# A nanobody against a bacterial rhodanese domain-containing protein

Target, a bacterial rhodanese domain-containing protein: MTKWILILGLLFSSLAAHAGLNNISNQELQQLLDQGVPIIDVRRPEEWKQTGVVEGSHLMTFFDKKGNYDVRKWLQGLSEIADQDEPFILICRTGNRTEIIGRFLANKLKFGQVYNVEKGITHWISKGNPVVK

Starting nanobody, numbered sequentially like the target: QVQLQESGGGLVQAGGSLRLSCAASRSDYAIFGANWYRQPPGMQRELVATIDLDGNTKYADSVKGRFTISRDRARNTVYLQMNSLKPEDTGVYYCNALLVDFDTLGRPNYWGQGTQVTVSS

The two are predicted to dock like this:
């Protein structure tokens, strides 16, 4: 009964989101995961090994250790996960990389439903939420 | 034009605390990575603290355990929390940051004007 109330509450508040990046809390992340929204971890392989990942994450490094990137290659990977108007979730360590990536995707490339885990996987883990290795 | 503005400096007694702020003036830019430098009187500018894109931090040995660099994306601001201040922490503190342009992902480098910190004994 209570989980249905929480789902309804989140749906009402988060469904009002429009174009642009949507920063989300851990609670909103869990609700989107429960709805089957894909999640993409943009960190590097050593970071996935260090912390684990949220179960079901697509593992797609965006910035290498020097901060370099290949947008075209990364977008080819994204196209297998979500179309331009389909929702997807971005996660990194603290939310900084994914805010940058997410605002580029949403504002420049016009992706319609981009979600950023605002405080990243470190906050997710610090609140006792699960990861897999 | 995007700018970096430091604030939070001033006069404080030894053992006290200050929080410095470095704010980017435009919301269509984000702080990719940032550094705090300081220039003590009559000396060259020295690196104090860094925060990179990943959120990793590094500190000069002279400030470890006393200073904390952090980032607030909502306010587009980087902070330097300075605790247990000593007279040798006196100097002009400068923010230096790579600001990413969300349209191009370009990352030009910017310097703030500096804020004076004076620690009296």
């Amino acid at each position: 009964m209570t989980k249905w109330i929480l789902i309804l509450g989140l749906l009402f508040s988060s469904l009002a989101a429009h174009a642009g990046l949507n920063n989300i809390s851990n609670q909103e992340l869990q609700q989107l995961l429960d709805q089957g929204v894909p999640i993409i971890d943009v960190r590097r392989p050593e970071e996935w090994k260090q912390t684990g990942v949220v179960e079901g994450s697509h593992l797609m490094t965006f910035f290498d250790k020097k901060g370099n990137y290949d947008v075209r290659k990364w977008l080819q990977g994204l196209s297998e996960i979500a179309d331009q108007d389909e929702p997807f979730i971005l996660i990194c360590r603290t939310g900084n990389r994914t805010e940058i990536i997410g605002r580029f995707l949403a504002n420049k490339l016009k992706f319609g439903q981009v979600y950023n885990v605002e405080k990243g996987i470190t906050h997710w883990i610090s609140k006792g939420n699960p990861v897999v290795k | 034009q995007v700018q970096l503005q430091e604030s939070g400096g001033g006069l404080v007694q030894a053992g006290g605390s200050l929080r410095l702020s470095c704010a980017a003036s435009r919301s269509d830019y984000a702080i990719f990575g940032a550094n705090w430098y300081r220039q003590p009187p009559g000396m060259q500018r020295e690196l104090v603290a860094t925060i990179d894109l990943d959120g990793n931090t590094k500190y000069a040995d002279s400030v470890k355990g006393r200073f904390t660099i952090s980032r607030d994306r909502a306010r587009n601001t980087v902070y330097l929390q300075m605790n247990s201040l000593k007279p040798e922490d006196t100097g002009v503190y400068y923010c230096n940051a790579l600001l990413v342009d969300f349209d191009t992902l370009g990352r030009p480098n910017y310097w703030g004007q500096g804020t004076q910190v004076t620690v009296s004994s």

All structures and changes in binding described here were computed, not observed in experiments.

## CDR1 and the CDR2 aspartate

Trial 1 combined S27E, I31G and D54W. In the starting binder, S27 made a backbone hydrogen bond to target R103, I31 grazed target N96, and D54 formed salt bridges with target R44 and R97. With these mutations in place, the target was predicted to be engaged far worse than by the starting design. No reliable pose emerged. Losing the aspartate's charge is a plausible cause, but its effect was not isolated.

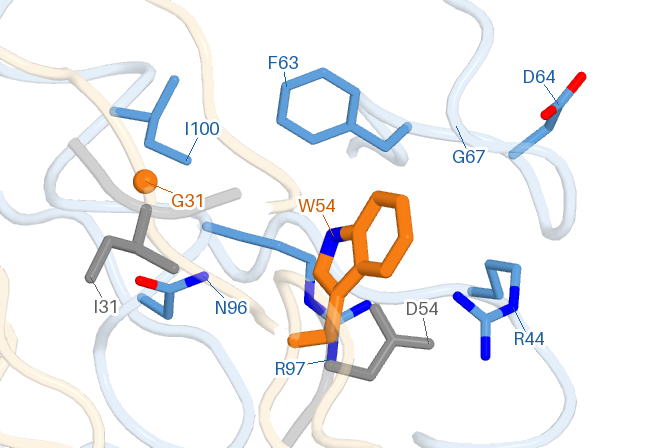
D54W and I31G laid onto the earlier pose near target R44, F63, N96 and R97, with old side chains gray, new ones orange and target residues blue. Here and below, any dashes link polar atoms that lie close in one sampled model; a bond that most other predictions lack is treated as absent in the text.

Trial 2 made A30W, enlarging an alanine that just reached target I100. The predicted effect was much weaker binding. The variant could not be placed with confidence, perhaps because an indole ring needs more room than this site offers.

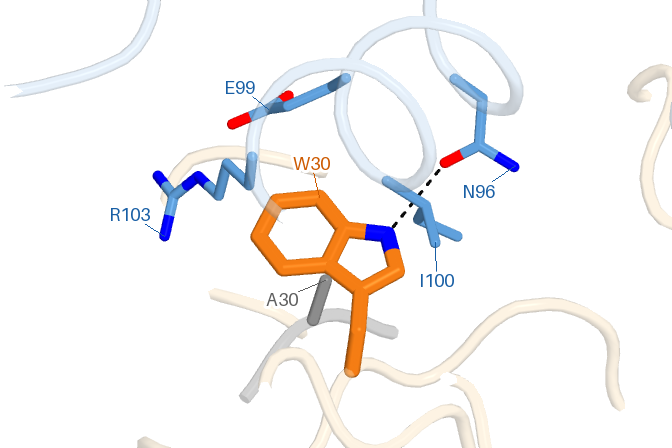
A30W beside target N96, E99, I100 and R103.

## CDR3 and the target's arginines

Trial 3 introduced F102I, where the phenylalanine lay against target I100 and R103. The mutation strengthened the predicted interaction. Isoleucine kept both partners, and binder R71 gained a hydrogen bond to target N96. A smaller hydrophobic side chain may have let the nanobody settle more closely. This variant became the current lead.

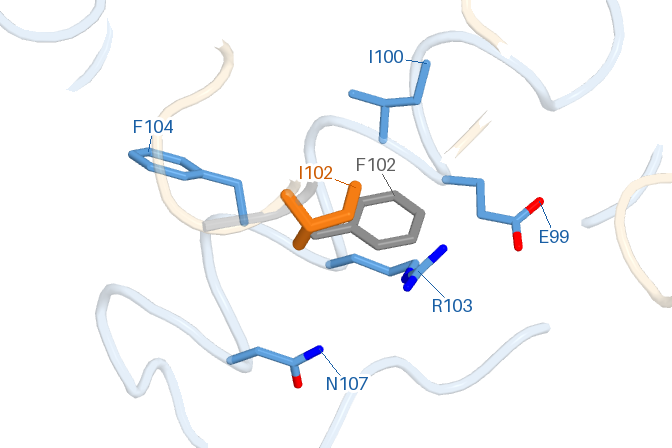
F102I among target E99, I100, R103 and F104.

Trial 4 tested R107K. The arginine rested on target G67 and hydrogen-bonded to its backbone. Predicted affinity was far lower than the current lead's, and no dependable pose was found. Lysine keeps the charge, so the site probably needs arginine's reach and its flat guanidinium group, which can donate hydrogen bonds in several directions.

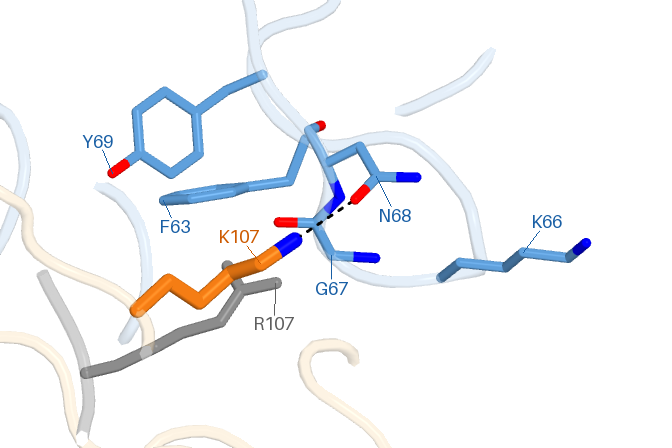
R107K beside target K66, G67, N68 and Y69.

Trial 5 brought together N56D, V100I and G106K. Binder N56 hydrogen-bonded to target R93, V100 packed against target I100, and G106 brushed target Y69. This binder was expected to bind more avidly than the current lead. D56 made a salt bridge with R93, the new isoleucine additionally reached target F63, and K106 stayed marginal. Binder A30 also settled against target I100, and F32 against target G67. Charge pairing and fuller packing could both have helped, though neither was tested alone. All three mutations were carried forward.

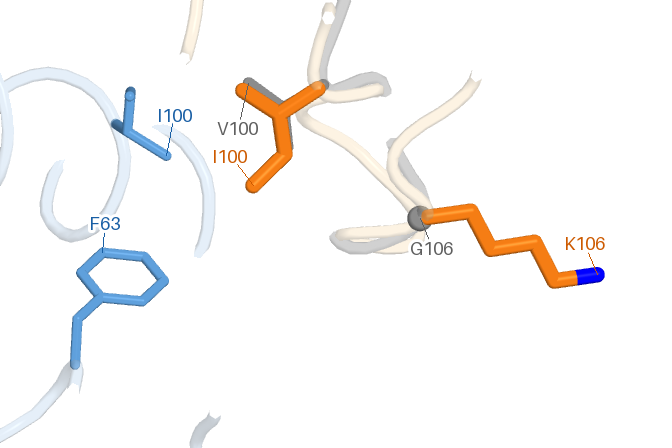
V100I and G106K, with target F63 and I100.

Trial 6 made D101N, at a residue with no persistent target contact. With it in place, the target was engaged about as well as by the current lead, according to the prediction. Asparagine found no partner either, suggesting that this charge mattered little. D101 was retained.

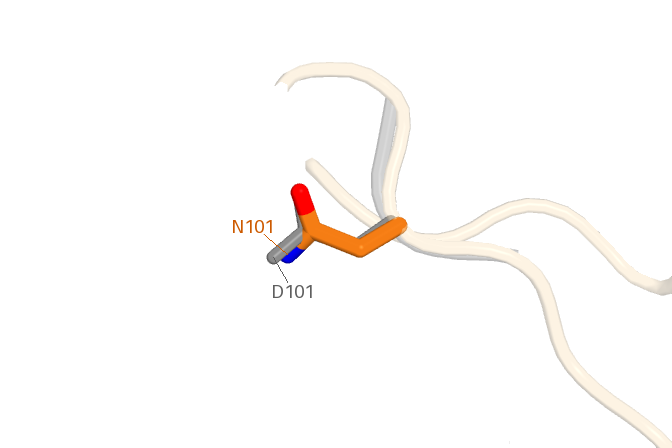
D101N, with no target residue near enough to draw.

Trial 7 combined D54N, D103T and L105I. Binder D54 paired with target R44 and R97, and D103 lightly touched target F104 and K108. Binder L105 packed against target F62, Y69 and F104, with a backbone hydrogen bond to Y69. The computed effect was much weaker binding, with no trustworthy pose. Neutralizing D54 or moving the branch point of L105 could each have been costly.

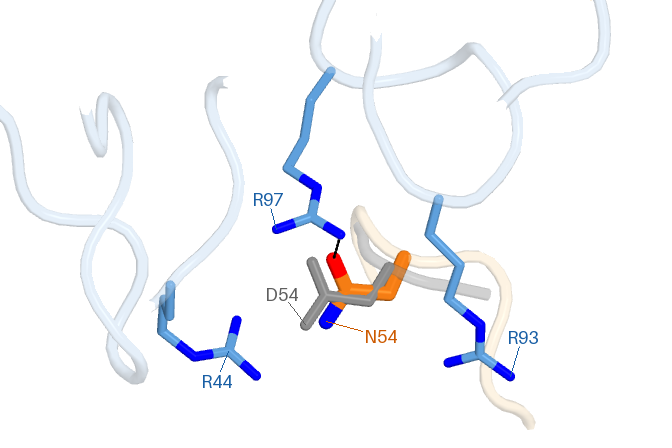
D54N facing target R44, R93 and R97.

## Charge and bulk around the interface

Trial 8 tested S27I, D56K and I102R. Binder S27 had its backbone bond to target R103, D56 paired with target R93, and I102 lay on target I100 and R103. Together the mutations weakened the predicted interaction. I27 and K56 only skimmed their former partners. R102 gained a salt bridge with target E99 but left target I100 and brought positive charge close to R103. Meanwhile, binder R73 lost its own bridge to E99, and L53 left target F63. The new ion pair apparently could not offset these losses, and the current lead stood.

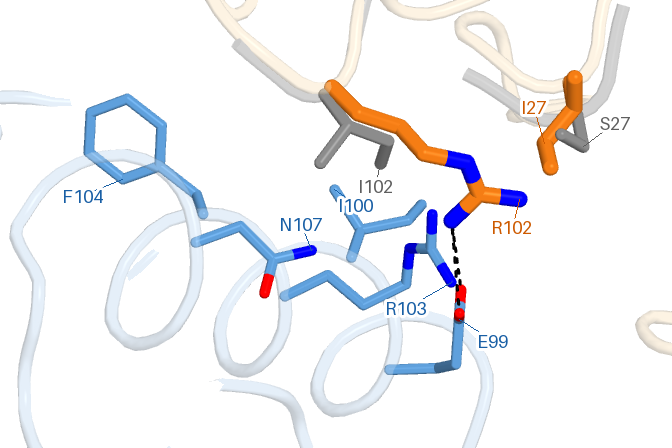
I102R and S27I near target E99, I100, R103 and F104.

Trial 9 introduced T104W, replacing a threonine in slight contact with target Y69. Predicted affinity fell far below the current lead's. Tryptophan packed against target D70, and the pose shifted. Binder D28 gained a salt bridge with target K108, but R26 came near that same positive charge. Binder D54 lost target R44, S27 lost its hydrogen bond, and F32 left target G67. Accommodating the ring seems to have pulled the nanobody away from better contacts.

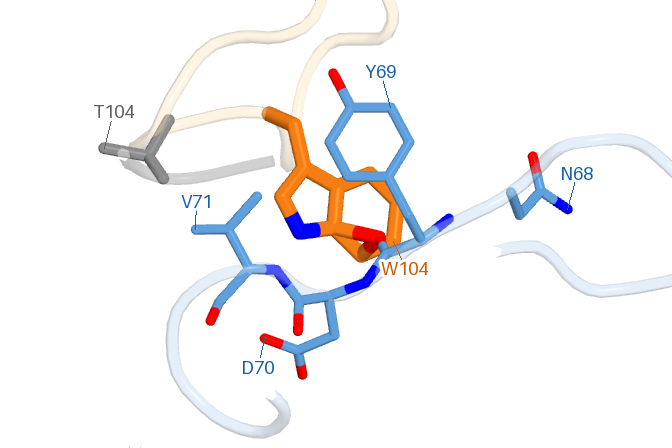
T104W near target N68, Y69, D70 and V71, with the old binder laid onto the new pose.

Trial 10 made G55K, where glycine barely met target R93. This binder was predicted to bind far less avidly than the current lead. Lysine lay against target T94, while binder D54 stopped packing on target R97 and R71 on target N96. Added bulk and positive charge probably suited this arginine-rich region poorly, and the loop may also have needed glycine's flexibility.

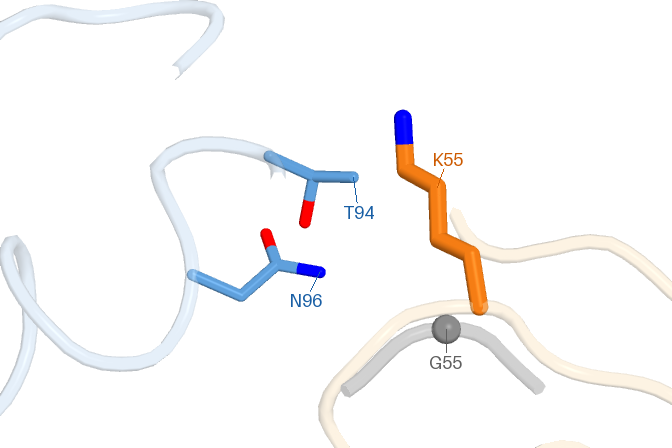
G55K beside target T94 and N96.

Trial 11 combined D54E, I102Q and L105Y. Binder D54 bridged target R44 and R97, I102 covered target I100 and R103, and L105 sat among target F62, Y69 and F104. With these mutations, modelled engagement was far worse than for the current lead, and the pose was unresolved. A longer acid, a polar group on a hydrophobic surface and a larger ring were all possible liabilities.

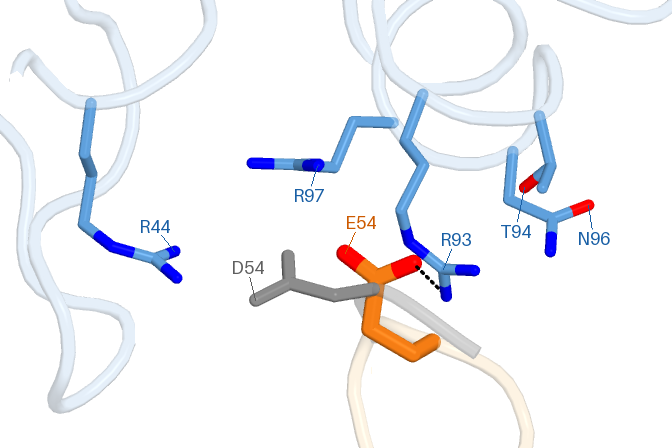
D54E near target R44, R93, T94, N96 and R97.

## CDR3 flanks and the patch around target F63

Trial 12 tested P108R, at a proline with no lasting target contact. The predicted effect was stronger binding. Arginine made no steady contact either, so the contacts do not explain the gain, although removing proline might have relaxed the loop. P108R joined the current lead.

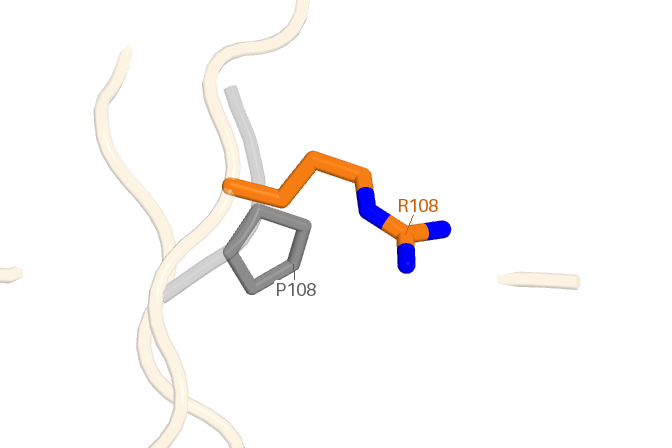
P108R, with no target residue close enough to show.

Trial 13 made L53I. The leucine packed against target F63 and R97 and made a backbone hydrogen bond to target N96. The mutation left the predicted interaction essentially unchanged. Isoleucine kept the hydrogen bond and R97 while exchanging packing on F63 for N96, apparently an even trade. L53 stayed.

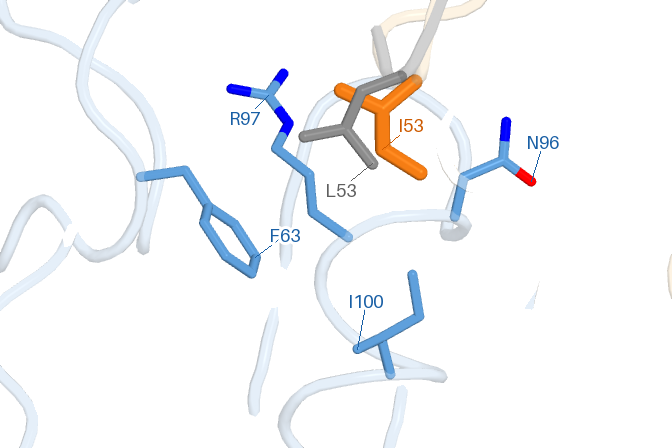
L53I among target F63, N96, R97 and I100.

Trial 14 introduced L98V, where leucine had no consistent target contact. Predicted affinity was similar to the current lead's. Valine also stayed clear of the target. Binder I100 lost target F63 and R107 lost a hydrogen bond to target N68, suggesting that these particular contacts were dispensable. The mutation was not kept.

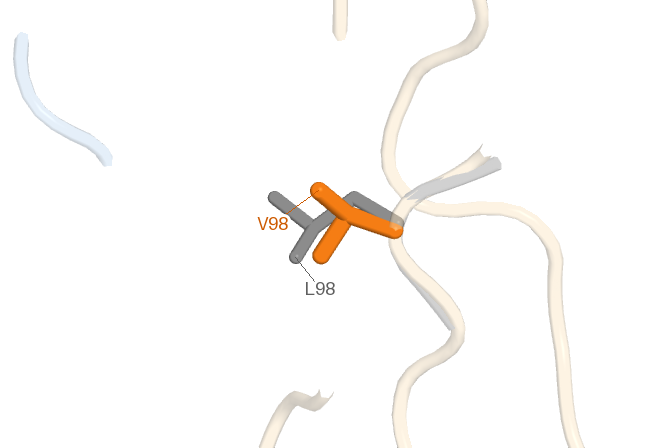
L98V, with no target residue within drawing range.

Trial 15 combined I100L, I102Q and R107M. Binder I100 packed against target F63 and I100, and I102 against target I100 and R103. Binder R107 hydrogen-bonded to target N68 and the backbone of K66 and G67. This variant was expected to bind far less avidly than the current lead, and it yielded no credible pose. Methionine cannot supply arginine's hydrogen bonds, a concern consistent with R107K, but the other mutations may have contributed.

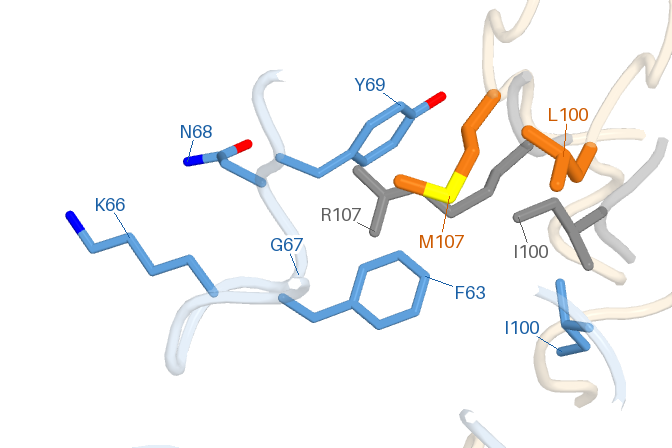
R107M and I100L near target F63, K66, G67, N68 and I100.

Trial 16 tested F32Y, where phenylalanine lay against target F63 and G67. With tyrosine in place, predicted engagement roughly matched the current lead's. The ring kept F63 but left G67, and the binder's I100 and R107 lost the same contacts as in trial 14. The added hydroxyl seemed tolerated without being useful, and F32 remained.

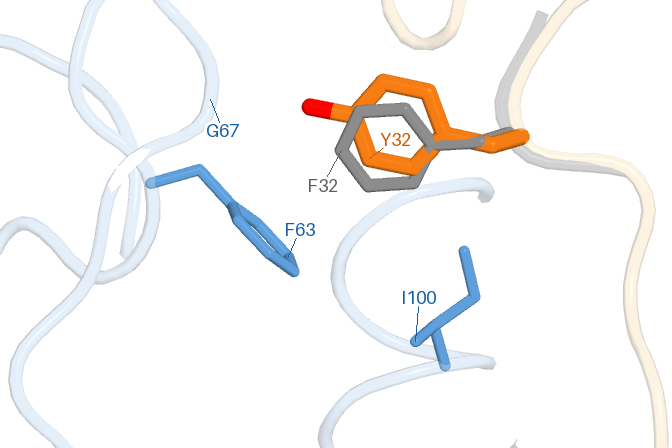
F32Y beside target F63, G67 and I100.

## What this target wants from a binder

The best design came from trial 12 and carried N56D, V100I, F102I, G106K and P108R. It had a confidently modelled interface and was predicted to bind far better than the starting nanobody.

Final sequence: QVQLQESGGGLVQAGGSLRLSCAASRSDYAIFGANWYRQPPGMQRELVATIDLDGDTKYADSVKGRFTISRDRARNTVYLQMNSLKPEDTGVYYCNALLIDIDTLKRRNYWGQGTQVTVSS

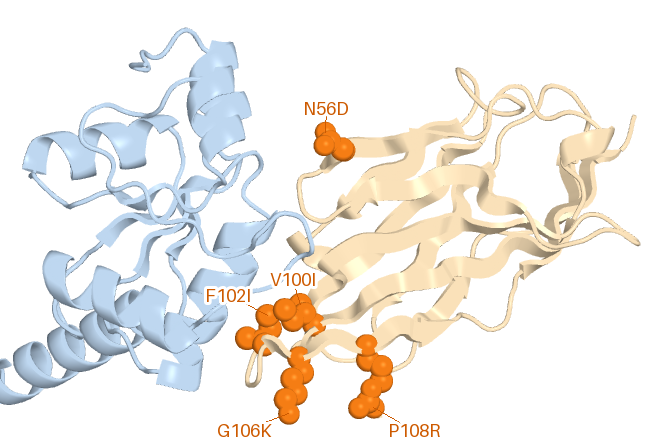
The final complex, with the target pale blue, the binder pale orange and the mutated side chains as orange spheres.

The predictions favored hydrophobic side chains over target F63 and I100: an aromatic ring at binder position 32, leucine or isoleucine at 53, and isoleucine at 100 and 102. Binder L105 fitted among target F62, Y69 and F104, while aspartates at 54 and 56 complemented target R44, R97 and R93. The evidence for positions 54, 56, 100 and 105 came only from combined mutations.

Arginine was favored at binder position 107, against the target's K66 to N68 loop, and over proline at 108 for unclear reasons. Framework R71 and R73, never mutated, contacted target N96 and E99 respectively.

The predictions argued against tryptophan at binder positions 30 and 104 and lysine at 55 and 107. Less certainly, they disfavored polar residues at 102, positive charge at 56 and any replacement of D54 or L105.